# Nanobody design review: a GGDEF domain-containing target

The target was a diguanylate cyclase (GGDEF) domain-containing protein from Arboricoccus pini.

Target sequence: MHFFAFYDVLTGLPNRRLFLEKLLQSLEHARVINGMVAVLLLDLDRFRLINESLGFATGDQVLSAVAGRLVAQLGEQETTARLSSDEFIILVPNVGSVEAAGKMARHLLETIRSGLVLADHELSL

Starting nanobody, numbered sequentially along the chain: QVQLVESGGGLVQPGGSLRLSCAASGFTGIVYLMGWYRQAPGKQRELVATFDYLDSTNYADSVKGRFTISGDNAKNTVYLQMNSLKPEDTAVYYCNAGTISPGFFVKVYDYWGQGTQVTVSS

All structures and binding outcomes described here were computed, not measured.

## Tyr53→Arg and Ala97→Leu

The design combining Tyr53→Arg in CDR2 with Ala97→Leu in CDR3 greatly underperformed the starting nanobody in silico. Tyr53 had packed against the target's helical Leu20 and Leu24 and hydrogen-bonded to their backbone, while Ala97 had made no steady contact. The variant could not be placed reliably, and although a charge beside those leucines was a plausible cost, either replacement could have contributed. The start remained the current lead.

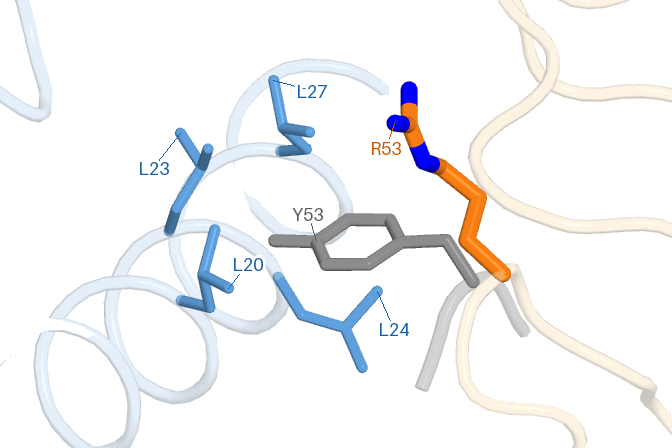
Tyr53→Arg laid onto the earlier pose, with the old side chain gray, the new one orange, and target Leu20, Leu23, Leu24 and Leu27 blue. Only one of the repeated predictions is pictured each time, with dashes for its possible hydrogen bonds; only those that persist from model to model count as bonds in the text.

## Asp52→His

Asp52→His in CDR2 also underperformed the current lead by a wide margin. Aspartate had rested against target Leu24. The larger imidazole ring may have crowded that spot, but no dependable binding geometry emerged to confirm this.

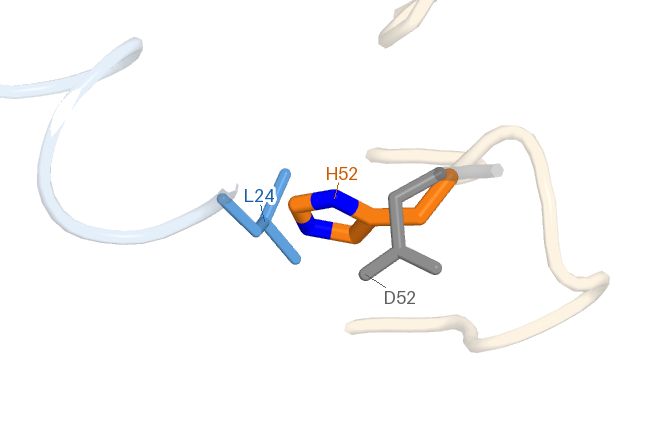
Asp52→His overlaid on the earlier pose beside target Leu24.

## Tyr32→Asp and Val108→Asp

With Tyr32→Asp in CDR1 and Val108→Asp in CDR3, the design underperformed severely. Tyr32 had covered target Leu24, Leu27 and Glu28, hydrogen-bonding to the last, and Val108 had lain against target Leu27 and Arg31. The new arrangement was uncertain, but two carboxylates probably made poor substitutes for the nonpolar surface around Leu27.

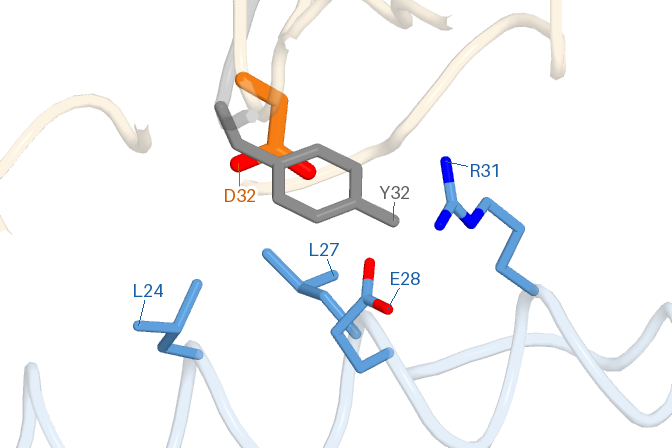
Tyr32→Asp overlaid on the earlier pose, with target Leu24, Leu27, Glu28 and Arg31.

## Tyr32→Phe

On its own, Tyr32→Phe underperformed the current lead in silico. Phenylalanine kept the ring but lacked the hydroxyl suited to hydrogen-bonding with target Glu28. That suggested the polar tip mattered, although the variant's contacts could not be established.

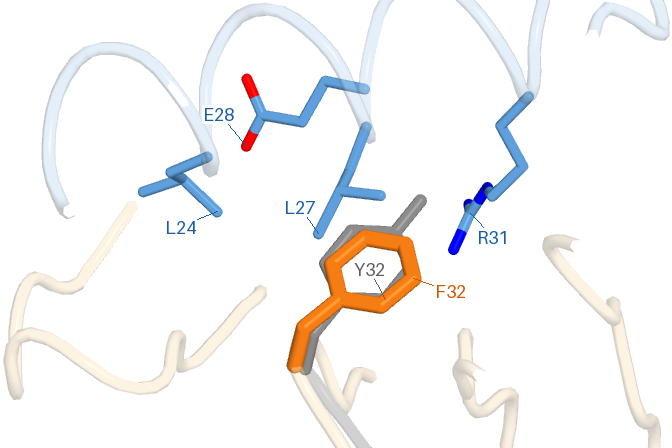
Tyr32→Phe beside target Leu24, Leu27, Glu28 and Arg31.

## Tyr32→Leu and Ala97→Asp

Pairing Tyr32→Leu with Ala97→Asp gave a design that underperformed. Leucine could not reproduce tyrosine's hydrogen bond to target Glu28, and aspartate put a charge at a previously noncontacting position, where it might have disturbed the nanobody itself. The complex was modelled without confidence, and the two effects could not be separated.

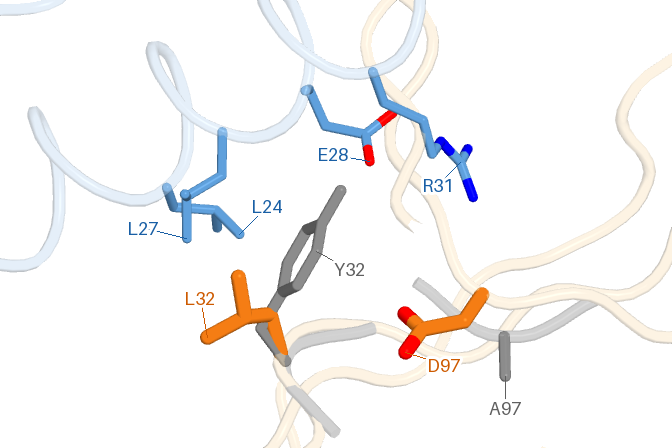
Tyr32→Leu and Ala97→Asp on the earlier pose, with target Leu24, Leu27, Glu28 and Arg31.

## Asp110→Lys

The CDR3 replacement Asp110→Lys underperformed heavily. Aspartate had formed a salt bridge with Arg31 on the target helix. No reliable pose was found, but reversing the charge probably turned that attraction into repulsion.

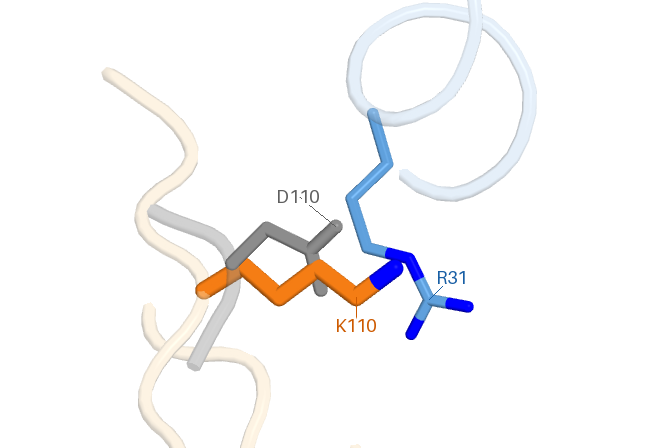
Asp110→Lys beside target Arg31.

## Tyr53→Ile and Phe104→Val

Together, Tyr53→Ile and the CDR3 replacement Phe104→Val underperformed the current lead. Isoleucine was hydrophobic enough for target Leu20 and Leu24 but had no hydroxyl to offer their backbone. Phe104 had made a backbone-to-backbone hydrogen bond with Val39 in a target strand, which valine could in principle retain. Whether it did was unclear, since the design's placement was doubtful.

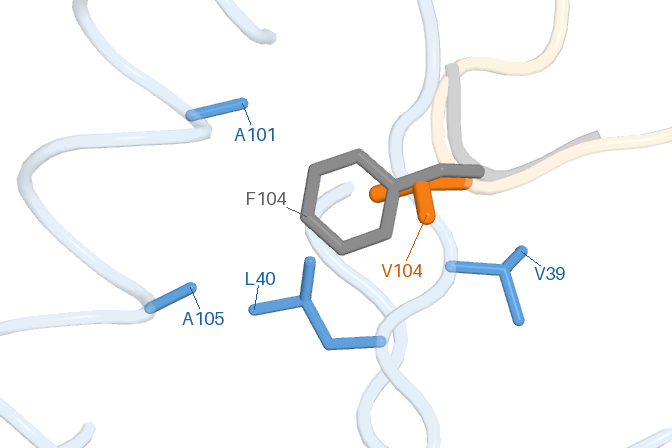
Phe104→Val with target Val39, Leu40, Ala101 and Ala105.

## Leu33→Trp and Gly98→Asp

Leu33→Trp in CDR1 with Gly98→Asp in CDR3 substantially underperformed in silico. Leu33 had only grazed target Glu28 and Arg31, and Gly98 had scarcely reached that arginine. Those faint contacts did not explain so large a drop, and no trustworthy complex was available. Added bulk or lost glycine flexibility may have contributed.

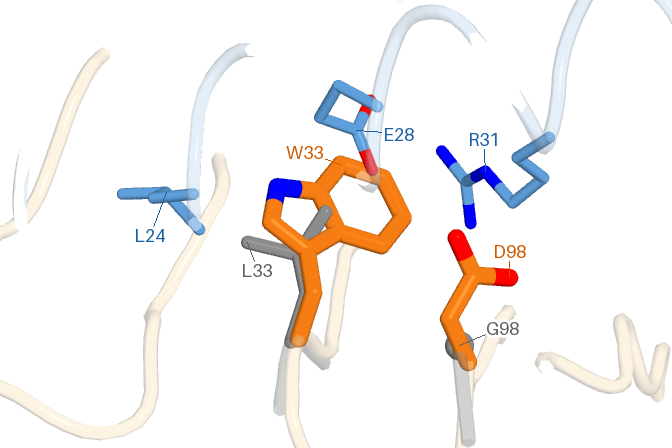
Leu33→Trp and Gly98→Asp on the earlier pose, near target Glu28 and Arg31.

## Phe104→Gly and Tyr109→Asn

A design carrying Phe104→Gly and Tyr109→Asn underperformed by a large margin. Phe104 had paired with the backbone of target Val39, whereas Tyr109 had no lasting target contact. Removing both rings and introducing a flexible glycine may have loosened CDR3, though the prediction settled on no clear binding mode.

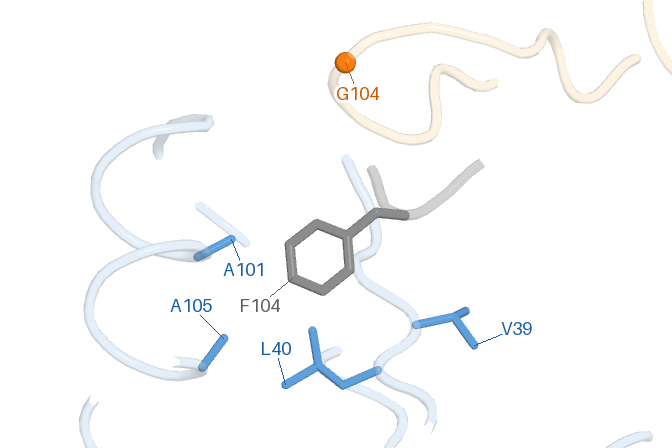
Phe104→Gly on the earlier pose, with target Val39, Leu40, Ala101 and Ala105.

## Tyr53→Ile and Asp110→Glu

Combined with Asp110→Glu, Tyr53→Ile underperformed the current lead. Glutamate preserved the charge that had paired with target Arg31, but with a longer reach, and isoleucine again removed the ring and hydroxyl beside target Leu20 and Leu24. The geometry remained unresolved, and neither replacement could be singled out.

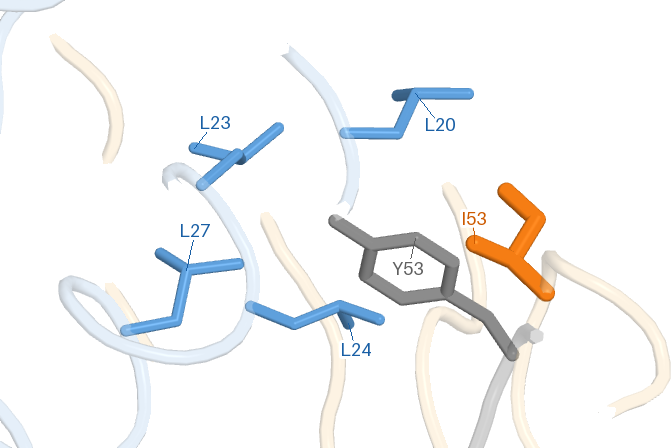
Tyr53→Ile beside target Leu20, Leu23, Leu24 and Leu27.

## Phe105→Val

Phe105→Val in CDR3 outperformed the current lead in silico. Phenylalanine had packed against target Val98 and Ala101. Valine kept the Val98 contact and met Met36 in a target loop, while the binder's neighbouring Phe104 took over Ala101. The smaller, β-branched side chain may have let CDR3 settle more comfortably along the target strand. This design became the current lead.

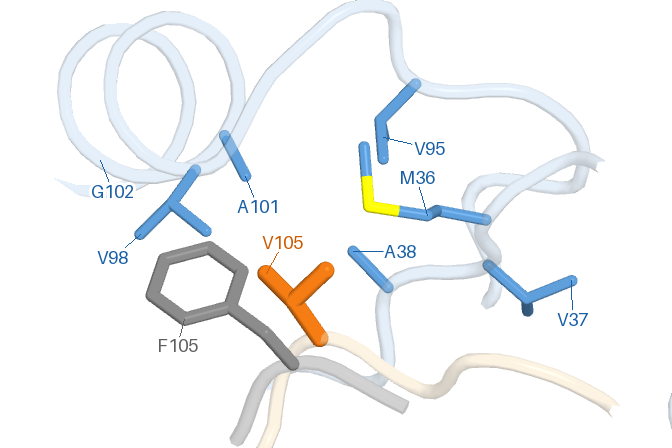
Phe105→Val among target residues including Met36, Val98 and Ala101.

## Tyr53→Val

Made on the Val105 background, Tyr53→Val greatly underperformed. Valine lacked both the reach and the hydroxyl with which tyrosine had engaged target Leu20 and Leu24. Lost packing and hydrogen bonding were the likely reasons, although the variant had no well-defined position on the target.

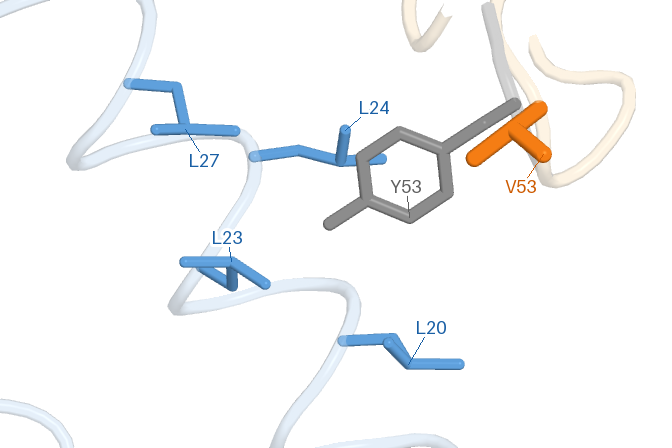
Tyr53→Val beside target Leu20, Leu23, Leu24 and Leu27.

## Leu33→Met and Tyr53→Arg

The design with Leu33→Met and Tyr53→Arg underperformed the current lead. Methionine touched target Glu28, as leucine did in that lead, but arginine held no steady contact where tyrosine had engaged target Leu20 and Leu24. Binder Leu54 gained a contact with Leu24, apparently too little to compensate. The contacts pointed to position 53 as the likelier cause.

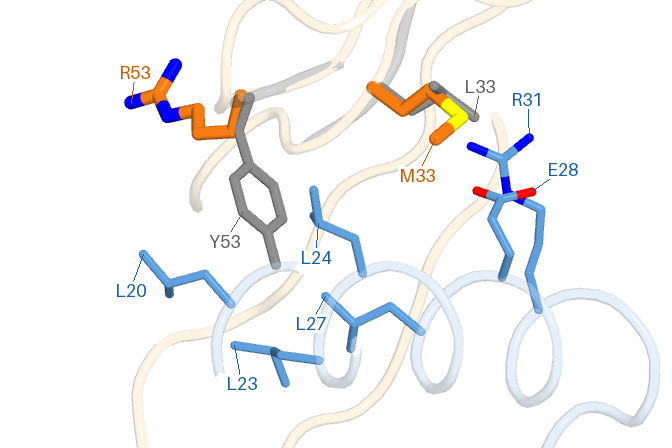
Tyr53→Arg and Leu33→Met with target residues including Leu20, Leu24 and Glu28.

## Phe104→Trp and Val106→Leu

Two CDR3 replacements, Phe104→Trp and Val106→Leu, together outperformed the current lead in silico. Tryptophan retained the backbone bond to target Val39 and the packing against Leu40 and Ala101, and added Ala38. Leu106 kept the backbone bond to target Val37 but lost valine's packing there. Elsewhere, binder Tyr32 gained a hydrogen bond to target Arg31, and binder Val108 reached target Ala30.

Broader nonpolar coverage over intact backbone pairing may have helped, though neither replacement could be credited alone. Both were carried forward.

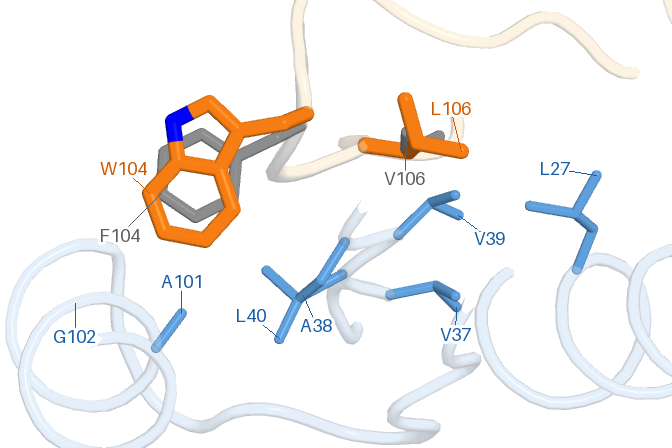
Phe104→Trp and Val106→Leu with target residues including Val37, Ala38, Val39, Leu40 and Ala101.

## Leu33→Glu and Gly98→Arg

Adding Leu33→Glu and Gly98→Arg left the design roughly level with the current lead. Both positions had previously only brushed the target. Arg98 now formed a salt bridge with target Glu28 and lay against the like-charged Arg31, while Glu33 brought a negative charge close to Glu28. Binder Tyr32 lost its packing against target Glu28 and its hydrogen bonds to Arg31 and the Leu27 backbone. Gains and losses may have cancelled, and the design was not adopted.

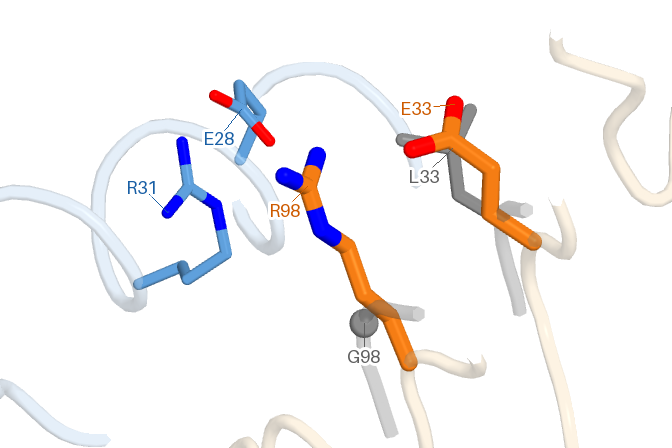
Gly98→Arg and Leu33→Glu beside target Glu28 and Arg31.

## Gly98→Arg and Trp104→Phe

When Gly98→Arg was paired with Trp104→Phe, the design outperformed the current lead in silico. Unlike glycine, Arg98 packed against target Glu28 and Arg31, forming a salt bridge with the former despite the latter's nearby positive charge. Phe104 kept the backbone bond to target Val39 and the contacts with Leu40 and Ala101, exchanging Ala38 for Gly102. Binder Tyr32 and Asn96 lost hydrogen bonds to target Arg31, and Tyr32 also lost its bond to the Leu27 backbone.

The salt bridge may have been worth more without binder Glu33 nearby, but the return to phenylalanine could also have contributed. This design became the current lead.

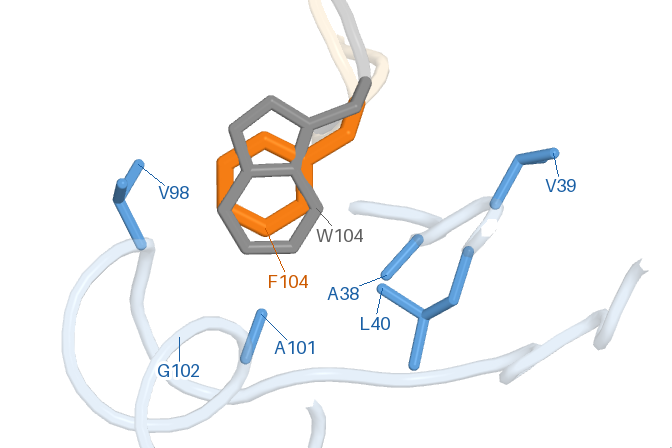
Trp104→Phe with target residues including Ala38, Val39, Leu40, Ala101 and Gly102.

## Leu106→Met

Leu106→Met performed about on par with the current lead. In that lead, leucine packed against target Leu27 and Val39; methionine touched Val37 and Val39 and preserved the backbone bond to Val37. One nonpolar contact seemed to substitute for another, and Leu106 was retained.

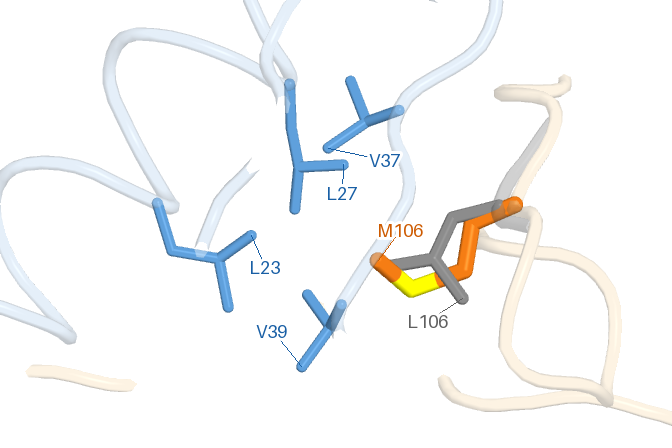
Leu106→Met among target Leu23, Leu27, Val37 and Val39.

## The resulting design

The best design overall carried Gly98→Arg, Phe105→Val and Val106→Leu. It far outperformed the starting nanobody in silico, and its interface was predicted with confidence.

Final sequence: QVQLVESGGGLVQPGGSLRLSCAASGFTGIVYLMGWYRQAPGKQRELVATFDYLDSTNYADSVKGRFTISGDNAKNTVYLQMNSLKPEDTAVYYCNARTISPGFVLKVYDYWGQGTQVTVSS

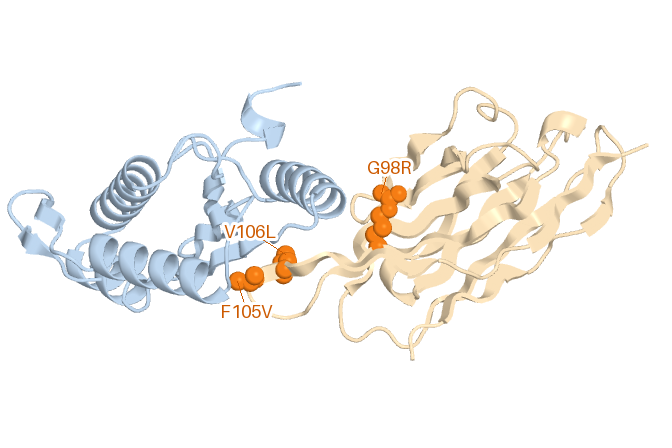
The whole final complex, with the target pale blue, the binder pale orange and the side chains that differ from the start as orange spheres.

## What the target wanted from a binder

Along the target helix from Leu20 to Arg31, the predictions favored nonpolar cover combined with well-placed polar groups. Binder Tyr32 and Tyr53 supplied both, and every design that replaced either underperformed. Binder Asp52, Leu54, Ile100 and Val108 completed the packing. The best design also matched the helix's charges, with binder Asp110 facing target Arg31 and binder Arg98 facing target Glu28, although the benefit of Arg98 was never isolated.

At the target strand, the predictions favored backbone pairing from binder positions 104 and 106 to Val39 and Val37, surrounded by hydrophobic side chains. That meant an aromatic ring at 104, compact valine over phenylalanine at 105, and leucine or methionine at 106.

The clearest changes to avoid in the binder were losing either interface tyrosine, placing histidine at 52 and reversing the charge at 110. Aspartate at 108, glycine at 104, and tryptophan at 33 with aspartate at 98 also looked unfavorable, though that evidence came only from paired replacements.